Reading side chains at a minibinder interface with NudL

The surface the binder covers is a patch of strands and loops on NudL, a putative Nudix hydrolase from the Asgard group of archaea. It offers methionine, phenylalanine and leucine side chains, with polar groups among them. All structures and effects described here are computed predictions of the interface, not measurements.

The target sequence: MNLLANLGELLEPIDSSIEAPMNFRLAAVLVPIFYEEEKILFTKRTENLSHHQGQISFPGGRYDESDGNLVETALRETQEEVGIDRKFIHILGSLNPLFATSLHYVYPLVAFVSEDVKLKLNPAEVEETFFAKIDQLMLPENHLSGLFSNQEYMYYSVGKYKIWGLTHLILTDLLKRLKRK

The starting minibinder, 65 residues long: SLKELEEKAKSPEELLKLLIEEIQELLSKSKPPEAQKRFAELSGALEEVVKVIRENPDKFPFLFQ

Computed backbone of the complex, before any changes:
């Protein structure tokens, strides 16, 4: 059974009119699904002076006026960070936009990526990448809770990586839609 | 309920997080009348917090790195 069959019908249509409310700034991420192996690409951000060092995220970044729209933002950032040329990317639709504590309003775009891509990481932005099989992310034993500063949080466990925070929320939205089939 | 969030928050950064969480919850549901009033109140508070943070980047440096 093809887990990804009709995924586009489960997504929101691309909204070209999205604006960031409440003085947030627009950003976009790409949720890149390698459809033949049914796996998702994640990045580990390069360590720097930020509080987000080592955080797991999707490729993406802040909207630039030269982009013209958020699809272009997602495509530009994906090529810049992991070297995937836009000709290998087929945008299917979007998930719900969400607010980030980085003061961005983030628009997640879901795409199929052609199998024959070779990644070319930008070490200034991405330390490493990993893939996660969607059927593994759906297993209850891989969706766990932990404690940080006496607060419970949820995460997905993938080998040595923990997917939490904004990326967890985006991934959860996608997986809930896939489970509705 | 803004006062409840302000009392829970131990820092401006925590207040930002709590406001985001509550607003995202309200946006995910139907909008009954009391939810619309609460959304307007919390949206105003969130907008003000964001404005203060952006006007004072030296006081909130970790949000801009």
């Amino acid at each position: 059974m093809n887990l990804l069959a009709n995924l586009g019908e489960l997504l929101e249509p691309i909204d070209s009119s999205i604006e960031a409310p409440m003085n947030f700034r627009l950003a976009a991420v790409l949720v890149p699904i390698f459809y033949e192996e049914e796996k998702i690409l994640f990045t580990k951000r390069t360590e720097n002076l930020s509080h987000h060092q080592g955080q797991i995220s999707f490729p993406g970044g802040r909207y630039d006026e030269s982009d013209g729209n958020l699809v272009e933002t997602a495509l530009r950032e994906t090529q810049e960070e992991v070297g995937i040329d836009r000709k290998f990317i087929h945008i299917l639709g979007s998930l719900n936009p969400l607010f980030a504590t980085s003061l961005h309003y983030v628009y997640p775009l879901v795409a199929f990526v052609s199998e024959d891509v070779k990644l070319k990481l930008n070490p200034a932005e991405v330390e490493e990448t990993f893939f996660a099989k969607i059927d593994q992310l759906m297993l209850p034993e891989n969706h766990l809770s932990g404690l940080f500063s006496n607060q419970e949080y949820m995460y997905y466990s993938v080998g040595k990586y923990k997917i939490w925070g904004l990326t967890h929320l985006i991934l959860t939205d996608l997986l809930k839609r896939l489970k509705r089939k | 309920s803004l006062k409840e969030l302000e009392e829970k928050a131990k820092s401006p950064e925590e207040l930002l997080k709590l406001l985001i969480e509550e607003i995202q919850e309200l946006l995910s549901k139907s909008k009954p009348p009391e939810a619309q009033k609460r959304f307007a109140e919390l949206s105003g508070a969130l907008e003000e917090v964001v404005k203060v943070i952006r006007e004072n980047p030296d006081k909130f440096p970790f949000l801009f790195q």

From the binder's second helix, L16, I20 and I23 between them cover target F24, F99, T101 and L103, while Q24 reaches the backbone of target F99. From its third helix, S43, L46, E47, V50, I53 and R54 spread over target M22 to R25 and L103. Each candidate is compared with the parent sequence, meaning the best design so far.

Problem. Could you say whether P61D is a favourable change for binding the target?

Solution. It is predicted to be neutral, and the parent stays. Neither proline nor aspartate at this binder loop position keeps a steady hold on the target, so the new charge has no evident partner.

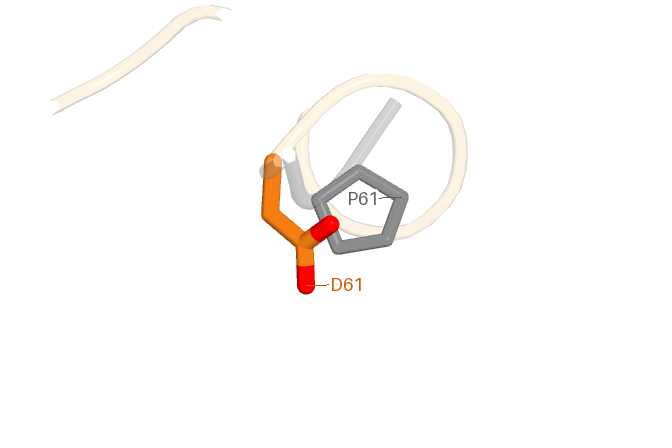
P61D, with no target residue near enough to draw; close-ups show old side chains in gray, new ones in orange and target residues in blue. Each close-up shows one of several predicted models, with close polar atoms joined by dashes; the text counts only contacts that most of the models share.

Problem. Does Q24D disrupt the binder's association with the target?

Solution. Yes, severely in the prediction, and we drop it. The binder's glutamine rests on target L98 and F99 and hydrogen-bonds to the F99 backbone. With aspartate, the binder cannot be placed reliably. A carboxylate cannot donate a hydrogen bond and is costly to bury beside greasy side chains, which may explain the loss.

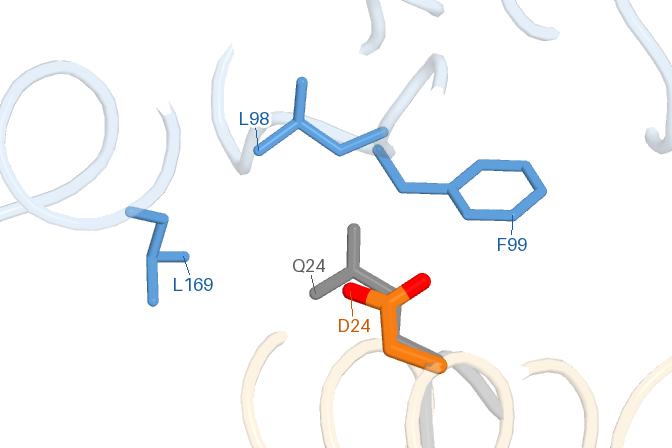
Q24D, overlaid on the parent's pose, with target L98, F99 and L169.

Problem. Where does a candidate with E14Y, S43W, E47N and F62D land relative to the parent sequence?

Solution. Below it in the prediction, so it is set aside. In the parent, binder S43 and E47 lie against target M22, while binder E14 and F62 only graze target Q151 and H51. The candidate's position on the target is uncertain. Tryptophan might crowd the methionine, but any of the four substitutions could contribute.

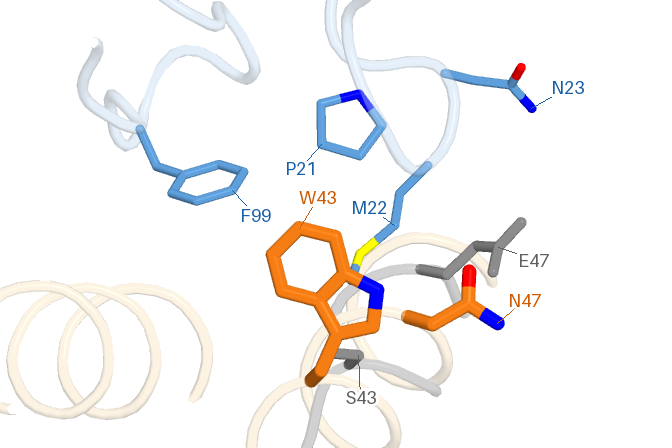
S43W and E47N with target P21, M22, N23 and F99.

Problem. Might P61D together with L63I make this a weaker binder?

Solution. Not weaker, just equivalent as modelled, so we keep the parent. Binder L63 only brushes target T101 and S102, whereas isoleucine settles against target S102 and L103. Binder E14 gains a hydrogen bond to target Q151, and position 61 still has no steady partner. Added contacts need not bring a better result.

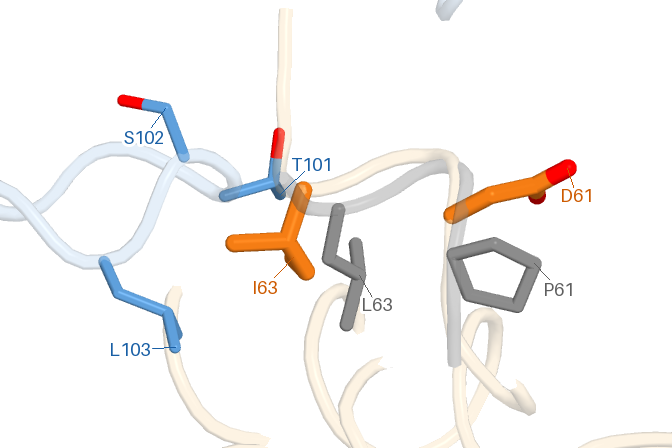
L63I and P61D with target T101, S102 and L103.

Problem. Is the combination Q24V, E47I, V50F and R54T favourable for binding?

Solution. No, it is predicted to be strongly unfavourable, and we discard it. Valine cannot supply binder Q24's side-chain hydrogen bond, and threonine is probably too short to reach the backbone of target N23 and L103 as binder R54 does. Phenylalanine adds bulk where binder V50 meets target N23, F24 and L103, and isoleucine replaces the glutamate on target M22. No dependable complex emerges, and we cannot divide the blame.

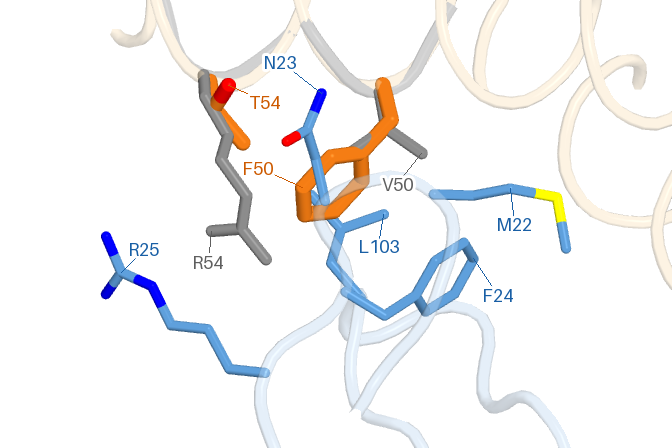
R54T and V50F, overlaid on the parent's pose, with target M22, N23, F24, R25 and L103.

Problem. Do I23F and R54Y together disrupt association?

Solution. Yes, predicted association suffers, and the parent stands. Binder I23 lies against target F99, while binder R54 bonds to the target backbone despite sitting near the like charge of target R25. Both become aromatic, and the modelled arrangement is too uncertain to tell us what either ring does.

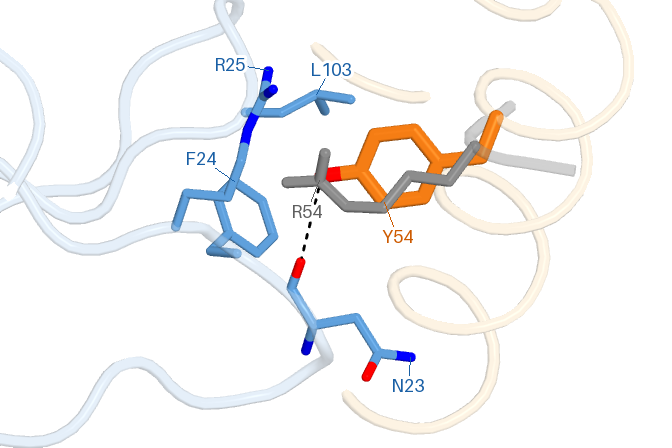
R54Y with target N23, F24, R25 and L103.

Problem. Where does the variant with E34L, S43V, L46Y and R54K land?

Solution. Far below the parent in the prediction, with no trustworthy placement, so we leave it. Binder E34 has no lasting target contact, but binder S43 touches target M22 and binder L46 nestles against target M22 and F24. Tyrosine may be too large there, or lysine may fail to reproduce arginine's hydrogen bonds; the group does not separate these possibilities.

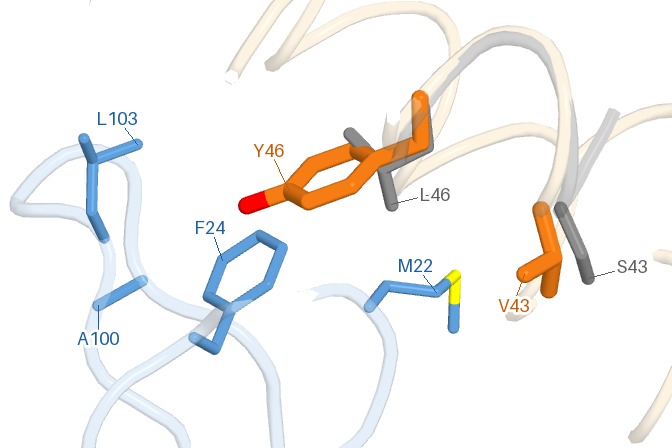
L46Y and S43V, overlaid on the parent's pose, with target M22, F24, A100 and L103.

Problem. Could you tell me whether Q24N makes this a weaker binder?

Solution. Not weaker; it is predicted to be stronger, in fact, and becomes the parent sequence. Asparagine keeps the hydrogen bond to the target F99 backbone and touches target F99 and L169, leaving L98. Binder L27 now reaches target F99 too. In exchange, binder L16 leaves target T101, binder V50 leaves target L103, and binder R54 loses its bond to the L103 backbone.

The shorter amide may let the helix sit more comfortably against target F99. Since aspartate is almost the same size and fares so poorly, the neutral, hydrogen-donating group appears to matter as well as the length.

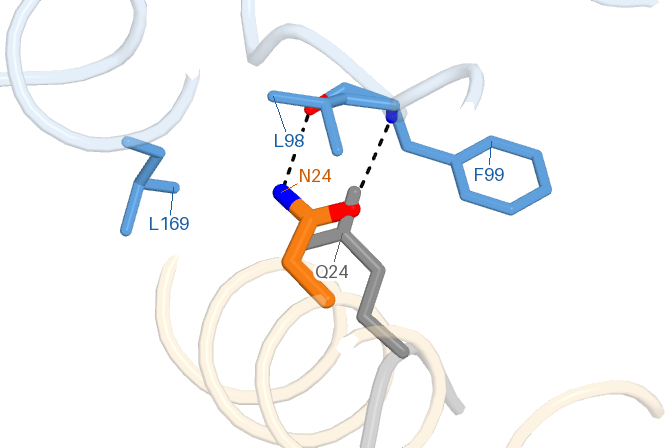
Q24N with target L98, F99 and L169.

Problem. Are N24Q, L46F, E47S and I53M together a favourable change?

Solution. No, they are computed to be very unfavourable and are not kept. Position 24 returns to the longer amide, a ring replaces the leucine on target M22 and F24, and serine shortens the side chain on target M22. Binder I53 only skims target L103 beforehand. The resulting complex is too doubtful to single out a cause.

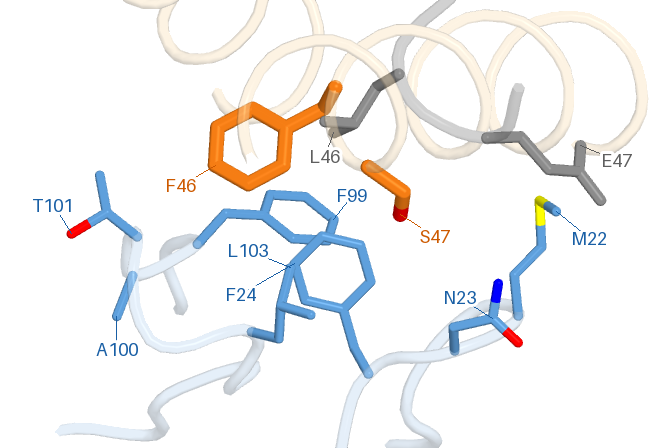
L46F and E47S with target M22, N23, F24, F99, A100, T101 and L103.

Problem. Does K31I with R54Y disrupt association?

Solution. No, predicted association is promoted, and both substitutions enter the parent sequence. Binder loop position 31 has no steady target contact before or after. Tyrosine at 54 retains the hydrogen bond to the target N23 backbone, lies against target N23 and L103, and removes a positive charge from beside target R25. Binder L63 also gains a backbone hydrogen bond to target R25 and rests on target S102 and L103.

Relief of repulsion is plausible, although R54Y is never tested alone. It also appears in the poorer candidate with I23F, on a parent carrying Q24, so its value may depend on its company.

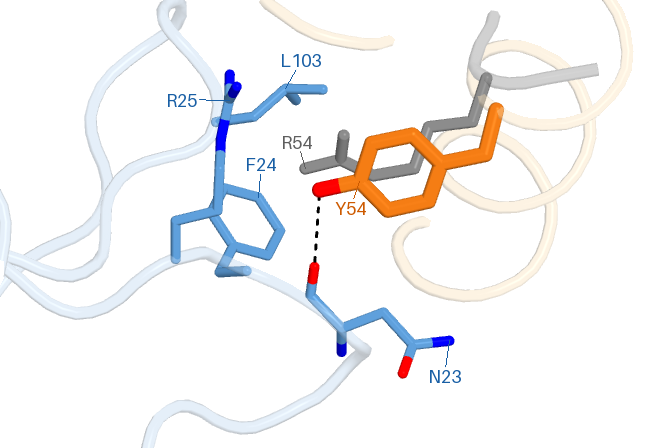
R54Y with target N23, F24, R25 and L103.

Problem. Where do K17R, L27M, F62E and Q65E place a candidate relative to the parent?

Solution. Above it in the prediction, and we carry all four forward. Arginine at binder position 17 keeps lysine's contact with target T101 and adds a hydrogen bond to target Q151. Methionine takes over leucine's place on target F99. In the binder's tail, E62 gives up phenylalanine's packing and backbone hydrogen bond with target H51, only grazing S50 and H51, while position 65 remains marginal near target S50. The gain belongs to the group.

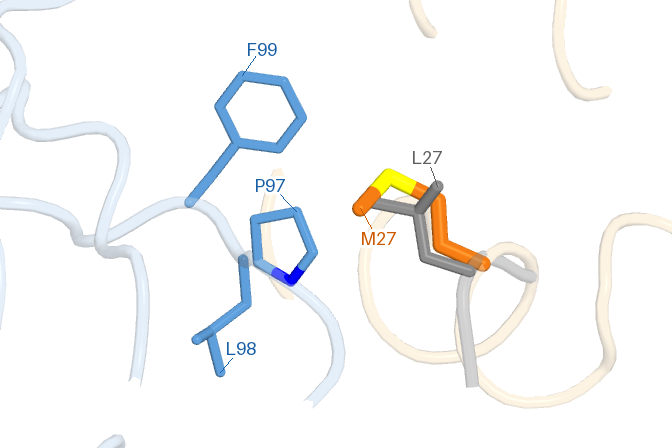
L27M with target P97, L98 and F99.

Problem. Might E47R make this a weaker binder?

Solution. It is modelled as equivalent, so E47 stays. Glutamate and arginine both lie against target M22. Since reversing the charge matters so little, the contact probably uses the hydrocarbon stem they share.

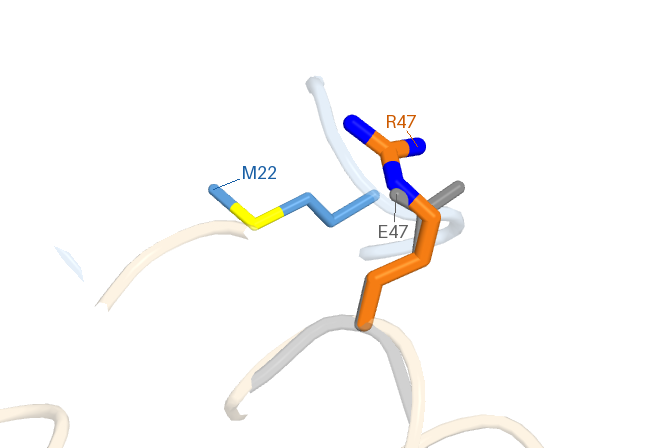
E47R with target M22.

Problem. Is the set K8R, R17G, E47K and E62K favourable for binding?

Solution. Neither favourable nor harmful in the prediction, and the parent is unchanged. Glycine at binder position 17 loses the bond to target Q151 and most of the contact with target T101. Binder K47 still meets target M22, R8 skims target Q151 as lysine does, and K62 brushes target L49 and H51. The arginine's hydrogen bond seems dispensable, unless other changes compensate.

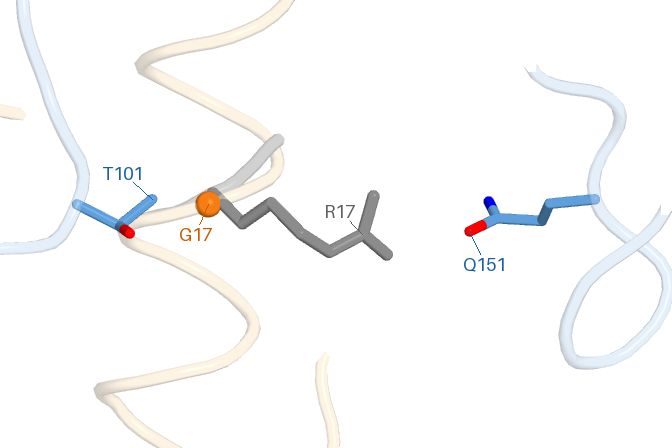
R17G with target T101 and Q151.

Problem. Do N24Q and M27I together disrupt association?

Solution. Yes, predicted association is badly disrupted, and we keep neither. Binder N24 bonds to the backbone of target F99, and binder M27 rests on that same residue. With a longer amide and a stiffer, branched neighbour, no convincing placement is found. Glutamine is tolerated in the starting design, so the trouble may lie in isoleucine or in the altered surroundings.

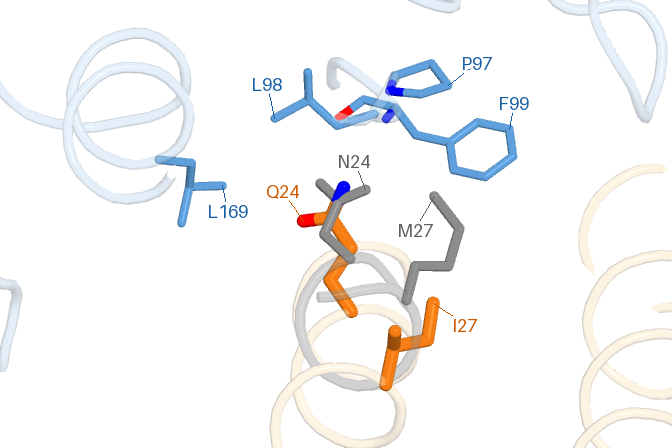
M27I and N24Q, overlaid on the parent's pose, with target P97, L98, F99 and L169.

Problem. Where does the N24Y variant land relative to the parent?

Solution. Far below it in the prediction, so asparagine remains. The small amide bonded to the target F99 backbone gives way to a large ring, and the binder's location becomes uncertain. Tyrosine can donate a hydrogen bond, but its hydroxyl probably extends too far to replace this one.

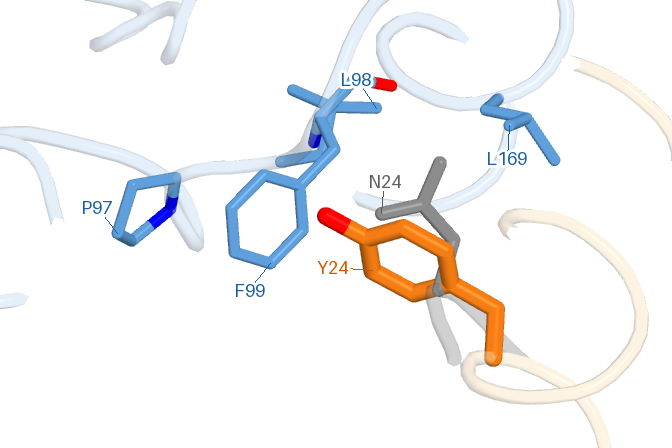
N24Y, overlaid on the parent's pose, with target P97, L98, F99 and L169.

Problem. Could you say whether L16K makes this a weaker binder?

Solution. No, its predicted binding is about equal, and we retain leucine. In this parent, binder L16 touches both target T101 and L103. Lysine keeps the L103 contact and hydrogen-bonds to the T101 backbone, apparently trading some packing for a polar interaction of similar worth.

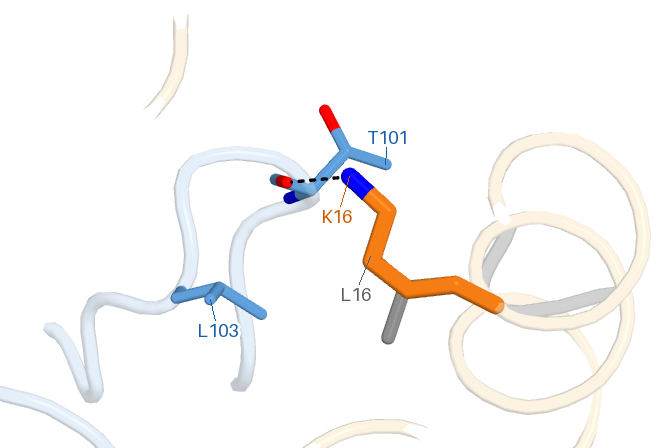
L16K with target T101 and L103.

Problem. Is R17M a favourable change?

Solution. It is computed to be neutral, so arginine stays. Methionine preserves the contact with target T101 but loses the hydrogen bond to target Q151. This single substitution suggests that the bond contributes little.

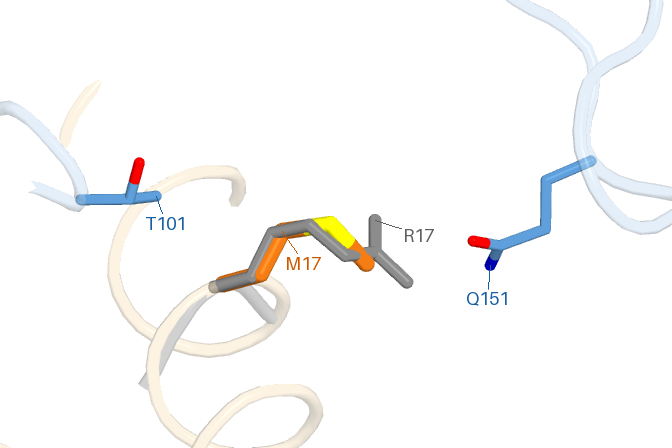
R17M with target T101 and Q151.

Problem. Does E14I disrupt association?

Solution. No, predicted association is essentially unaffected, and the parent stays. Binder E14 makes only glancing contact with target Q151, and isoleucine makes no steady contact, so there seems little to lose.

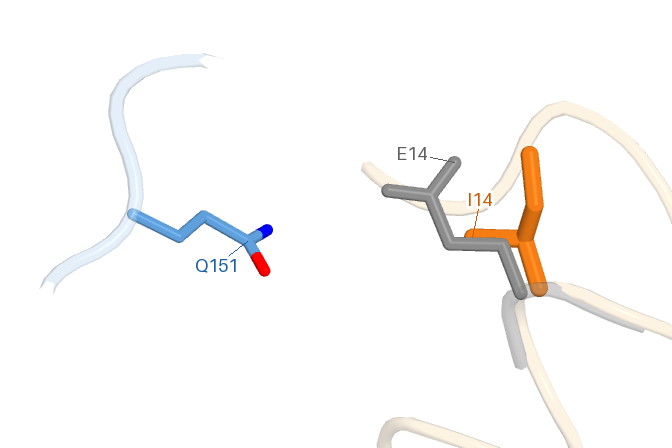
E14I with target Q151.

The best design overall carries K17R, Q24N, L27M, K31I, R54Y, F62E and Q65E. It is predicted to be far better than the start, and its interface is modelled with confidence.

The final sequence: SLKELEEKAKSPEELLRLLIEEINELMSKSIPPEAQKRFAELSGALEEVVKVIYENPDKFPELFE

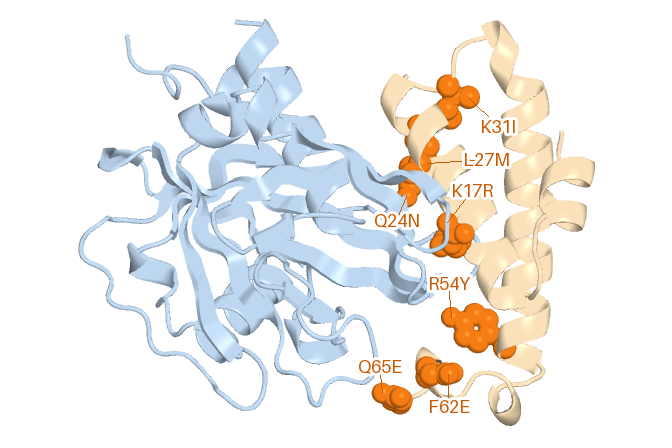
The whole final complex, with the target in pale blue, the binder in pale orange and side chains that differ from the start as orange spheres.

What does this target want from a binder? The predictions favour a short, neutral amide at binder position 24, hydrogen-bonded to the backbone of target F99, and this is the only improvement traced to a single substitution. Around it, the favoured design puts nonpolar I20, I23 and M27 against target F99, with I20 also reaching target F24 and T101. Binder L46 covers target M22 and F24, and binder V50 adds to the cover on F24. Near target R25 it carries an uncharged tyrosine at 54, which meets target N23 and L103, with binder L63 alongside on target S102 and L103.

The predictions allow more freedom at the edges: leucine or lysine at binder position 16, arginine or methionine at 17, a long side chain of either charge at 47, and the substitutions tried at 14 and 61. They argue most clearly against aspartate or tyrosine at 24. Aromatic rings at binder positions 23, 43, 46 and 50 also deserve caution, although they appear only in poorer candidates that carry other substitutions too.